# An antibody Fv against a Cellulomonas helix-turn-helix protein

The target was a helix-turn-helix domain-containing protein from Cellulomonas: MNHYASPAGGDKSPQPLISGLEPLLSIETLAEYVGVPVVTIYRWRTEGKGPCATRIGRHLKFALSDVQAWLGTVREAAPGVERAGE

The starting binder was an antibody Fv with these heavy and light variable domains: VH: QVQLVESGAEVKKPGSSVKVSCKASGGTFSSNSISWVRQAPGQGPEWMGGIILAINTQKYAPKFQGRVTITADDFAGTVYMELSSLRSEDTAMYYCAKSLSGSAGFAFGVWGKGTTVTVSS VL: QSVLTQPPSVSAAPGQKVTISCSGSSSNIGYYPVSWYQQLPGTAPKLLIYDDNERPSGIPDRFSGSKSGTSATLGITGLQTGDEADYYCGTRDERFAGSRVFGGGTKLTVL

Co-folded model of the target and the binder:
């Protein structure tokens, strides 16, 4: 945590500005992080799924905060925990 | 291009721990994904785990979960691997390796020269 | 036992062609791209092929890779005595949350 601040890491409070530069993940880094092939992430994009992205030139970049927010939306409750709206 | 150099060889007793360092130089440290791969004599490589430095996140192979800890010191440009509860079967060459940037398959494009860990009574 | 299966050895004469197979499953080769590594005696592995069929800079085009279904193949043409080495395939495996996995290796002898 020495080179950047994560808005979801050690601090869950909303902030208008993130101290330090937020990492922008390449699609390859995202694929490595979530454990899926890169083509799967492209498929999510065409299906209107996956984390928000920013197109910088010809490359898609993913802010860590957007990846974390998206992970929260696809999270399943642990076995034996009652799910809301299911 | 990034260069990787592991710390020197270690001789350890069963039941102890070893901590190996991997100095990454050249390029931007935080853009690397660094893994630890070991190779016992006469065997194929075996991935132990890795760290995605941009997000300071570790992943471990299930076989090593609970015995291996991977950490980084951004200031020193160094990644560490600590393997605990050593057994003779842990005797191997230990490599750090960098995932190829931009590769869809996360191939290891840069390897250190390796360092030997010998576990004997 | 290795997750990926390779023949233990192959051999061919200088100048000839050899192929090295790597058999996996739908959870690994069938799902993730494959890489190939050369390990000369006493040295670290060296990347030969990534993303199934791409060569890094500095790898001559007599090294090639291909994939069909759950199997991958490394091809080496114009064999040289310096090609004697161990060769490993590698990929990831969905069954282990995307952990990296390797074949057990193939020893190439150039006779």

The site of interest centered on a helical stretch of the target carrying E28, T29, A31, E32 and Y33. A loop including P23, L25 and S26 led into it, and G35, V36 and P37 led out toward V38, so the surface offered acidic, polar and nonpolar groups close together.

Residues are numbered sequentially along each chain, without an antibody numbering scheme. All structures and effects on binding here were computed by a model, and none was measured. Each design was made from the incumbent, the best design so far, and compared with it. The starting Fv, which the model could not place confidently on the target, was the first incumbent.

## The heavy-chain and light-chain loops

The first design paired heavy-chain I55Y with light-chain Y32T, and in the model it seemed to hurt binding. It added an aromatic ring to CDR-H2 and removed one from CDR-L1. With neither parent nor variant reliably placed, no contacts could explain the result.

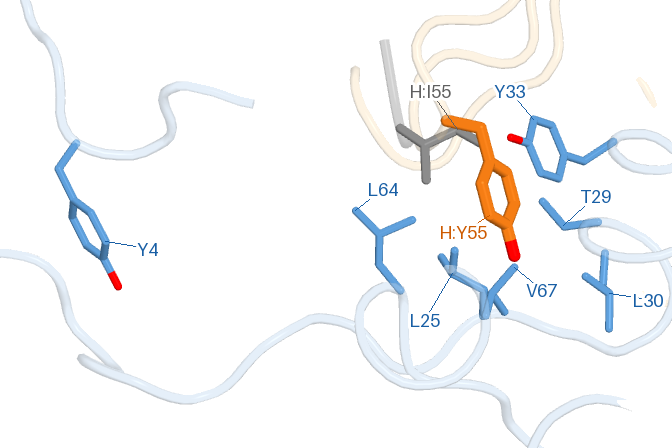
Heavy-chain I55Y is shown near target L25, Y33 and L64, with the old side chain in gray, the new one in orange and target residues in blue. Only one of the repeated predictions is pictured each time, with dashes for its possible hydrogen bonds; some don't hold up in repeat predictions, and the text doesn't count them.

For heavy-chain F106K with light-chain Y31V, the model expected binding to fall. Aromatic residues in CDR-H3 and CDR-L1 gave way to a flexible cation and a small branched side chain, and the binding orientation stayed uncertain.

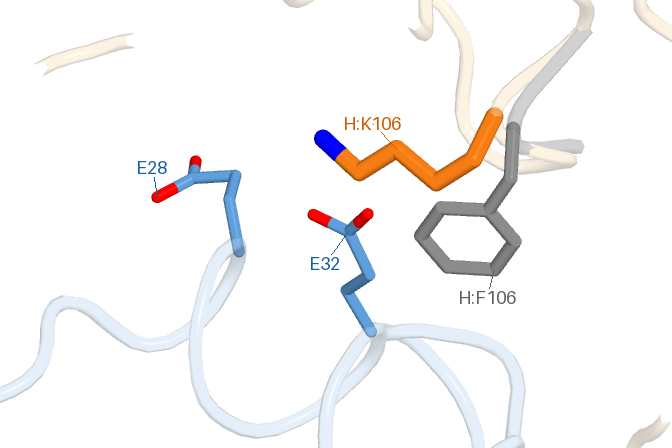
Heavy-chain F106K is shown with target E28 and E32, the old binder overlaid on the new pose.

The variant carrying heavy-chain S33K and light-chain Y31D was predicted to bind the target worse. It put a positive charge in CDR-H1 and a negative one in CDR-L1, but without a dependable structure neither could be assigned a partner.

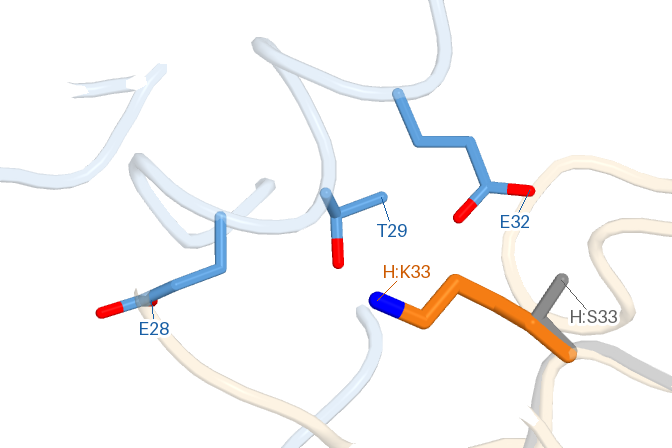
Heavy-chain S33K is shown in an overlay with target E28, T29 and E32.

Our model estimated that heavy-chain K59W with light-chain R92K diminished binding. CDR-H2 traded a charge for a bulky indole, while CDR-L3 kept its charge but lost the guanidinium group. The complex remained unresolved.

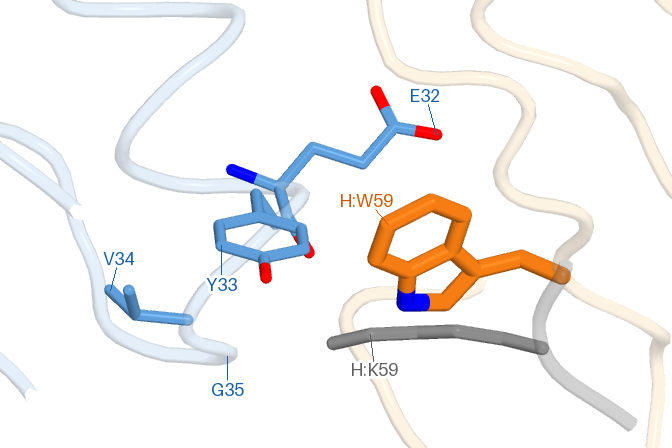
Heavy-chain K59W is shown with target E32, Y33, V34 and G35.

Heavy-chain I55G/F106H rendered the Fv a weaker binder in the prediction. Both substitutions reduced hydrophobic surface, in CDR-H2 and CDR-H3 respectively, although there was still no trustworthy pose to show whether that mattered.

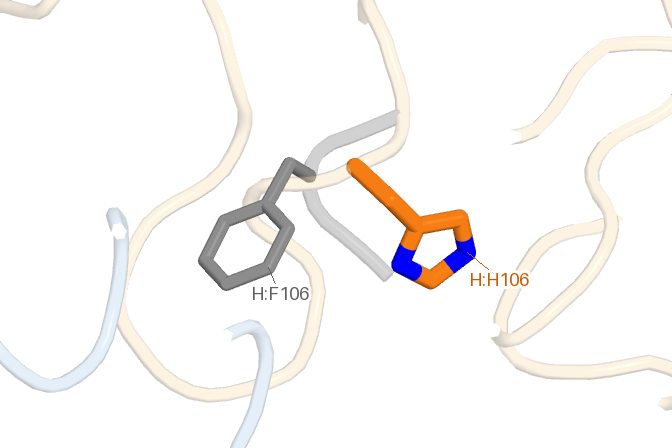
Heavy-chain F106H is shown in an overlay, with no target residue near enough to draw.

Heavy-chain K59I with light-chain R92Y appeared to harm modelled binding. The pair removed positive charge, conceivably a disadvantage against an acidic helix, but the placement was too uncertain to support that idea. The starting Fv remained the incumbent.

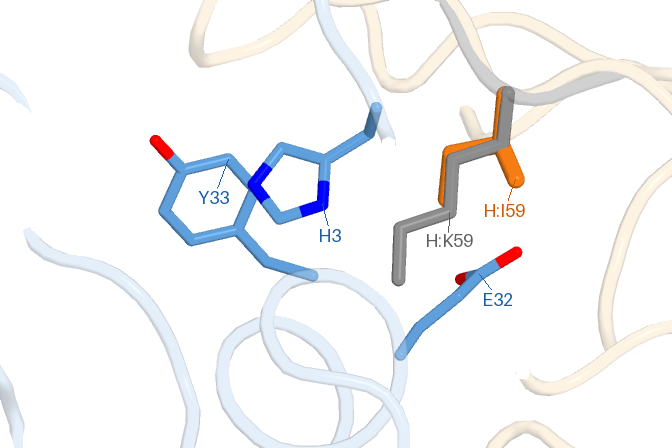
Heavy-chain K59I is shown in an overlay with target H3, E32 and Y33.

## CDR-H3 and CDR-L3

For heavy-chain S99R/S101K, the model expected binding to rise, and this design became the incumbent. The Fv now had an interpretable position on the target. In CDR-H3, heavy-chain R99 lay against target E28, hydrogen-bonded to T29 and formed a salt bridge with E32, whereas heavy-chain K101 made no lasting contact.

Arginine suits such a site because its long side chain can pack along a helix while its guanidinium donates hydrogen bonds and pairs with a carboxylate. The contacts made it the likelier contributor, but the substitutions were not separated, and the lysine may have added longer-range attraction.

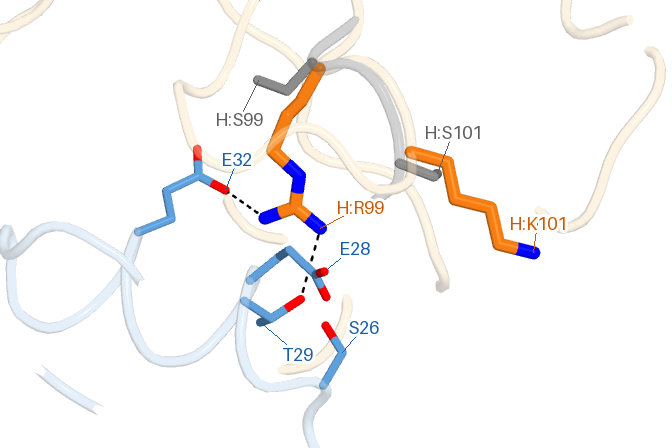
Heavy-chain S99R/S101K is shown in an overlay with target S26, E28, T29 and E32.

The variant with heavy-chain S103A and light-chain R92Y was predicted to bind far worse. In the incumbent, heavy-chain S103 only grazed target E28, and light-chain R92 in CDR-L3 rested on target G35. The variant could no longer be placed with confidence. A rigid, neutral ring may have been a poor replacement for arginine beside that loop, though the lost serine hydroxyl could also have mattered.

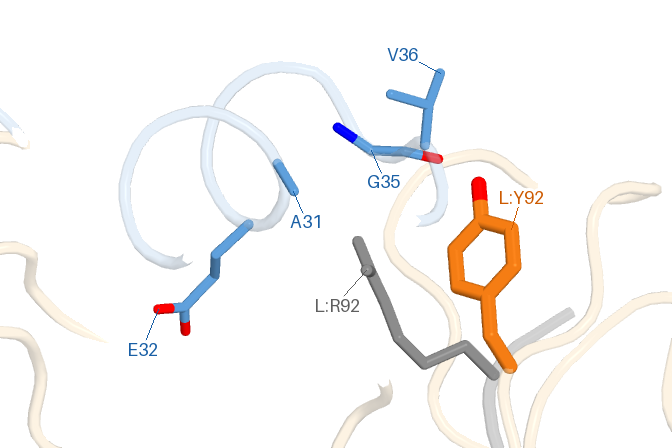
Light-chain R92Y is shown in an overlay with target A31, E32, G35 and V36.

Our model estimated that heavy-chain S103K with light-chain R92K reduced binding. The same contacts with target E28 and G35 were at stake, and the pose again became uncertain. Since net positive charge went up, charge alone was evidently insufficient. One possible reading is that light-chain position 92 needed the shape and hydrogen bonding of arginine.

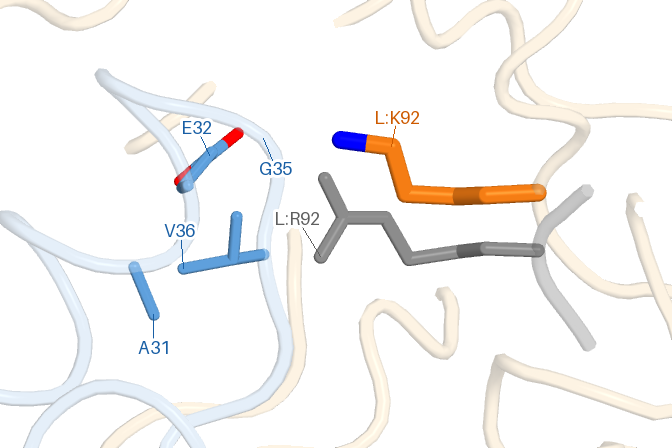
Light-chain R92K is shown with target A31, E32, G35 and V36.

## CDR-H1 and CDR-L1 at the ends of the helix

Heavy-chain S31D with light-chain Y32F made the Fv a stronger predicted binder, and both substitutions were carried forward. Heavy-chain S31 had lacked a steady partner, but D31 hydrogen-bonded to target S26 and T29, whose hydroxyls are natural donors for a carboxylate. Light-chain F32 kept the packing on target V36 and P37 while giving up tyrosine's hydrogen bond to the G35 backbone.

The pose also shifted, bringing heavy-chain F106 onto target V38 and taking light-chain R92 off target G35. The aspartate's bonds offered a plausible explanation, but their effect could not be separated from that of the phenylalanine or the movement.

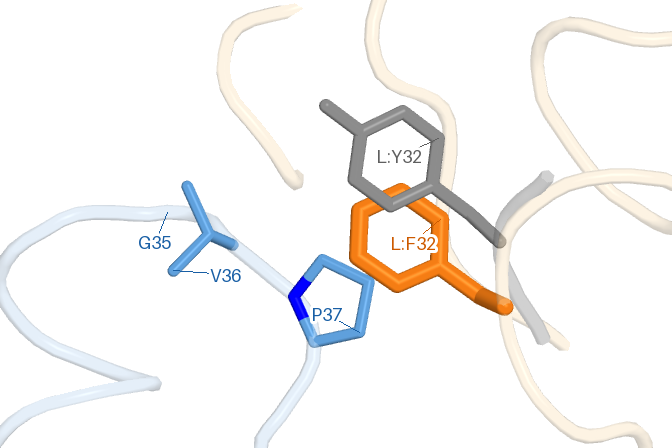
Light-chain Y32F is shown with target G35, V36 and P37.

## CDR-H3 beside target E28 and V38

Heavy-chain S103K/F106L seemed to help binding greatly in the model, and this design became the incumbent. Heavy-chain K103 merely brushed target E28, as serine had. Heavy-chain F106 had packed against target E28, A31, E32 and V38, while L106 kept only E28 and E32. Elsewhere, light-chain R92 gained a hydrogen bond to the backbone of target A31, and heavy-chain K59 stopped packing against target Y33.

A side chain with a smaller footprint was thus part of a much better design. Perhaps leucine fitted the helix more comfortably and let CDR-L3 settle against the backbone. The lysine may also have helped through general attraction to the acidic patch.

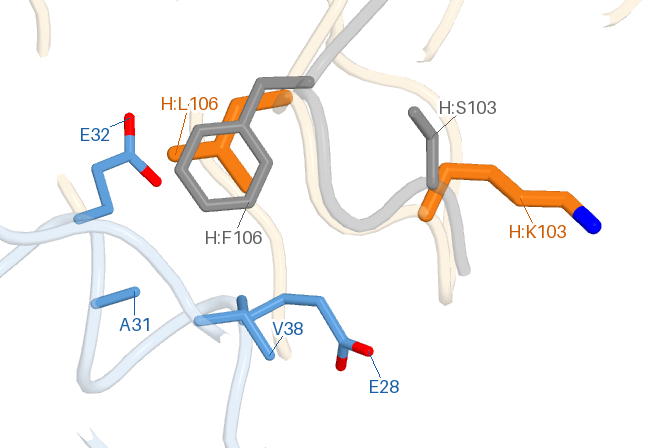
Heavy-chain S103K/F106L is shown with target E28, A31, E32 and V38.

For heavy-chain L100H/A104S, the model expected binding to fall sharply. Neither leucine nor histidine at heavy-chain position 100 held a steady target contact, while the packing of heavy-chain A104 on target V38 disappeared with serine. The Fv shifted, and new packing of heavy-chain K59 on target Y33 and heavy-chain R99 on target T29 did not compensate. A residue can shape a loop without touching the target, and the leucine may have served that role.

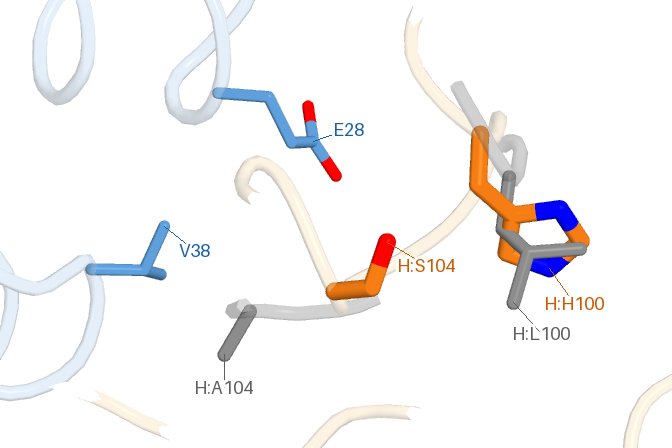
Heavy-chain L100H/A104S is shown with target E28 and V38.

The variant combining heavy-chain A104S with light-chain S99A was predicted to bind about as well as the incumbent, and it was not kept. Here the new serine retained alanine's contact with target V38, and light-chain position 99 had no stable partner in either form. Serine therefore looked tolerable at heavy-chain position 104, which pointed to L100H, alone or in combination, as the trouble in the preceding design.

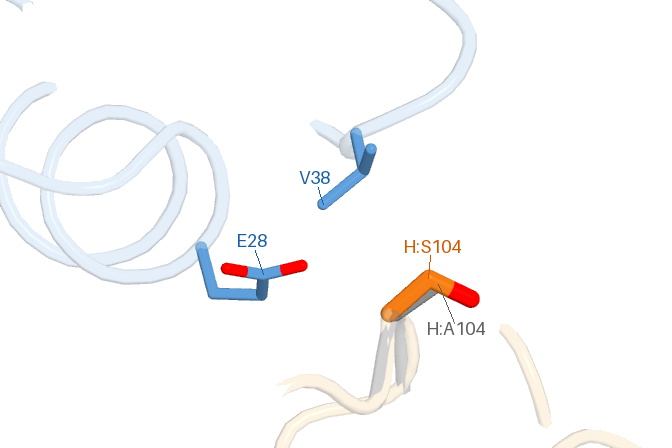
Heavy-chain A104S is shown with target E28 and V38.

## CDR-H2 beside target P23 and Y33

Our model estimated that heavy-chain A54I/T57A left binding essentially unchanged. Heavy-chain A54 had just reached target P23 and L25, and the larger isoleucine packed against P23. Heavy-chain position 57 lay against target Y33 as either threonine or alanine, suggesting that this contact did not need the hydroxyl. The incumbent stayed.

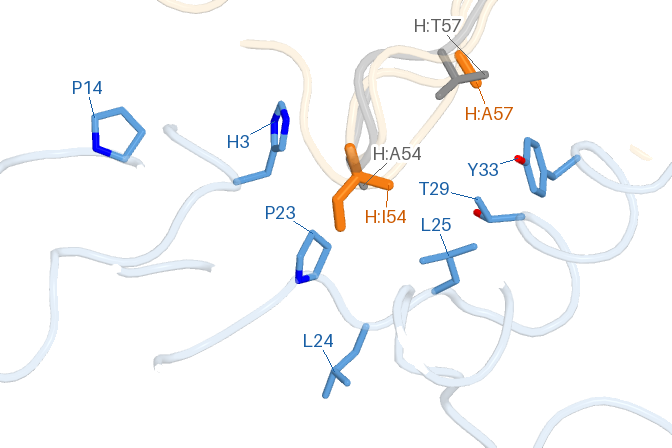
Heavy-chain A54I/T57A is shown with target P23, L24, L25 and Y33.

Heavy-chain A54I/G102S rendered the Fv neither stronger nor weaker in predicted binding. The isoleucine again met target P23, and heavy-chain S102 in CDR-H3 skimmed target E28 as glycine had. With either companion substitution, extra packing on the proline had brought no evident gain, and neither change was carried forward.

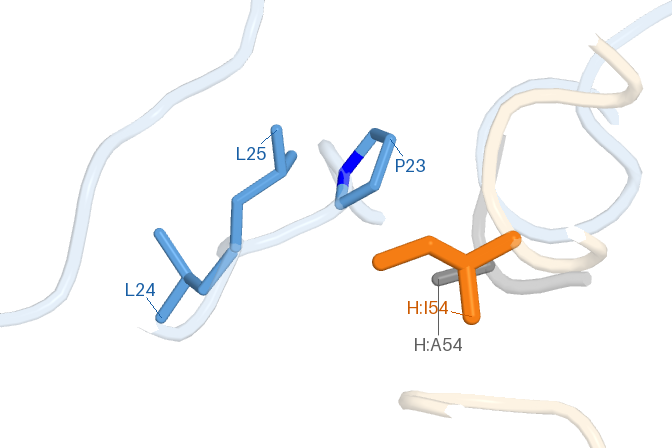
Heavy-chain A54I is shown with target P23, L24 and L25.

## The helix face and the G35 to P37 loop

Heavy-chain L106A with light-chain F32Y seemed to hurt modelled binding severely. Alanine lost the packing that leucine had made on target E28 and E32. The tyrosine kept its contacts with target V36 and P37 and restored the hydrogen bond to the G35 backbone, and light-chain R92 again rested on G35.

Those recovered contacts did not rescue the design. Alanine was plausibly too short to fill the space against the helix, although the tyrosine may have shared the blame.

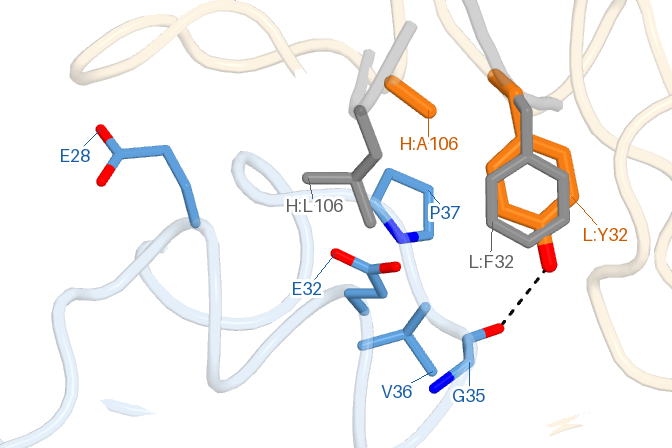
Heavy-chain L106A and light-chain F32Y are shown with target E28, E32, G35, V36 and P37.

For heavy-chain D31E with light-chain F32W, the model expected binding to drop steeply. Glutamate kept aspartate's charge but lost its hydrogen bonds to target S26 and T29. Tryptophan covered target G35 as well as V36 and P37, while light-chain R92 lost its hydrogen bonds to the backbone of target A31 and V36. Heavy-chain K59 regained packing on target Y33.

Both substitutions were conservative in chemistry but added size. The extra methylene may have carried the carboxylate past its partners, and the indole may have crowded the nearby arginine.

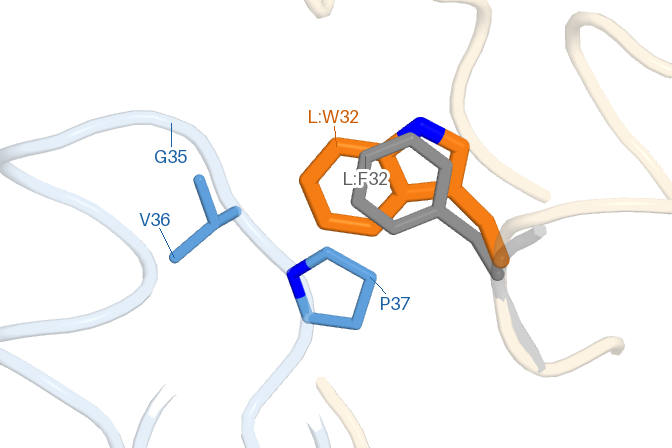
Light-chain F32W is shown with target G35, V36 and P37.

The heavy-chain A104S/L106F variant was predicted to bind the target far worse. The serine maintained contact with target V38, and phenylalanine touched target A31 in addition to E28 and E32, so the contacts alone did not explain the loss. Because A104S had been tolerated alongside light-chain S99A, the return to phenylalanine was the likelier cause. That inference agreed with the large predicted gain when leucine first came in.

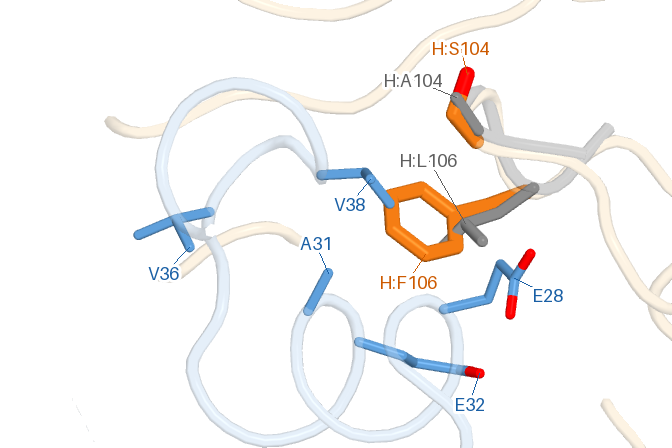
Heavy-chain A104S/L106F is shown with target E28, A31, E32, V36 and V38.

## The whole interface

The best design overall carried heavy-chain S31D/S99R/S101K/S103K/F106L and light-chain Y32F. It was predicted to bind far better than the starting Fv, with moderate confidence in the modelled interface.

Its sequences were: VH: QVQLVESGAEVKKPGSSVKVSCKASGGTFSDNSISWVRQAPGQGPEWMGGIILAINTQKYAPKFQGRVTITADDFAGTVYMELSSLRSEDTAMYYCAKRLKGKAGLAFGVWGKGTTVTVSS VL: QSVLTQPPSVSAAPGQKVTISCSGSSSNIGYFPVSWYQQLPGTAPKLLIYDDNERPSGIPDRFSGSKSGTSATLGITGLQTGDEADYYCGTRDERFAGSRVFGGGTKLTVL

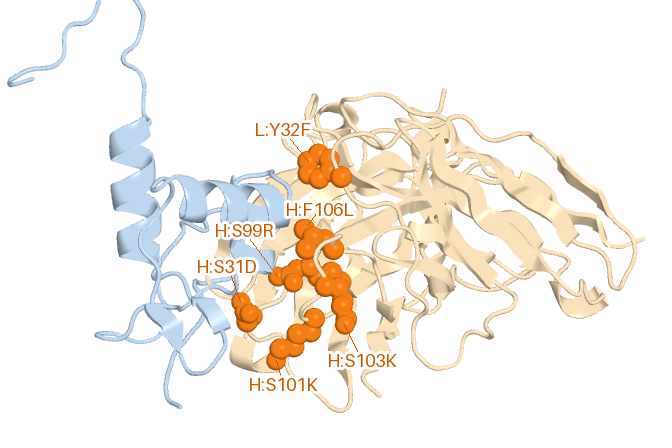
The whole final complex is shown with the target in pale blue, the binder in pale orange and side chains that differ from the start as orange spheres.

The predictions favored a binder that surrounded target E32 with positive and polar groups. Heavy-chain R99 and light-chain R100 formed salt bridges to it, heavy-chain S33 added a hydrogen bond, and heavy-chain K59 bonded to the backbone of target E32 and Y33. At one end of the helix, the favored arrangement placed a short carboxylate, heavy-chain D31, against target S26 and T29. At the other, light-chain R92 held the backbone of target A31 and V36.

Among nonpolar contacts, the predictions favored a medium aliphatic side chain at heavy-chain position 106, against target E28 and E32, and phenylalanine at light-chain position 32, over target V36 and P37. Light-chain Y31 also covered P37, and a small residue at heavy-chain position 104 sufficed for target V38. In CDR-H2, heavy-chain I52, I55 and T57 gathered around target Y33, with I55 also reaching target P23 and L64, while added bulk at heavy-chain position 54 offered no evident benefit.

The predictions argued against alanine or phenylalanine at heavy-chain position 106, a longer acid at heavy-chain position 31, a larger aromatic at light-chain position 32, histidine in place of heavy-chain L100, and replacement of light-chain R92. Each of these warnings was inferred from paired substitutions. Taken together, they suggested that this target favored complementary charges on side chains of well-matched length and shape, and that added contact alone did not reliably improve predicted binding.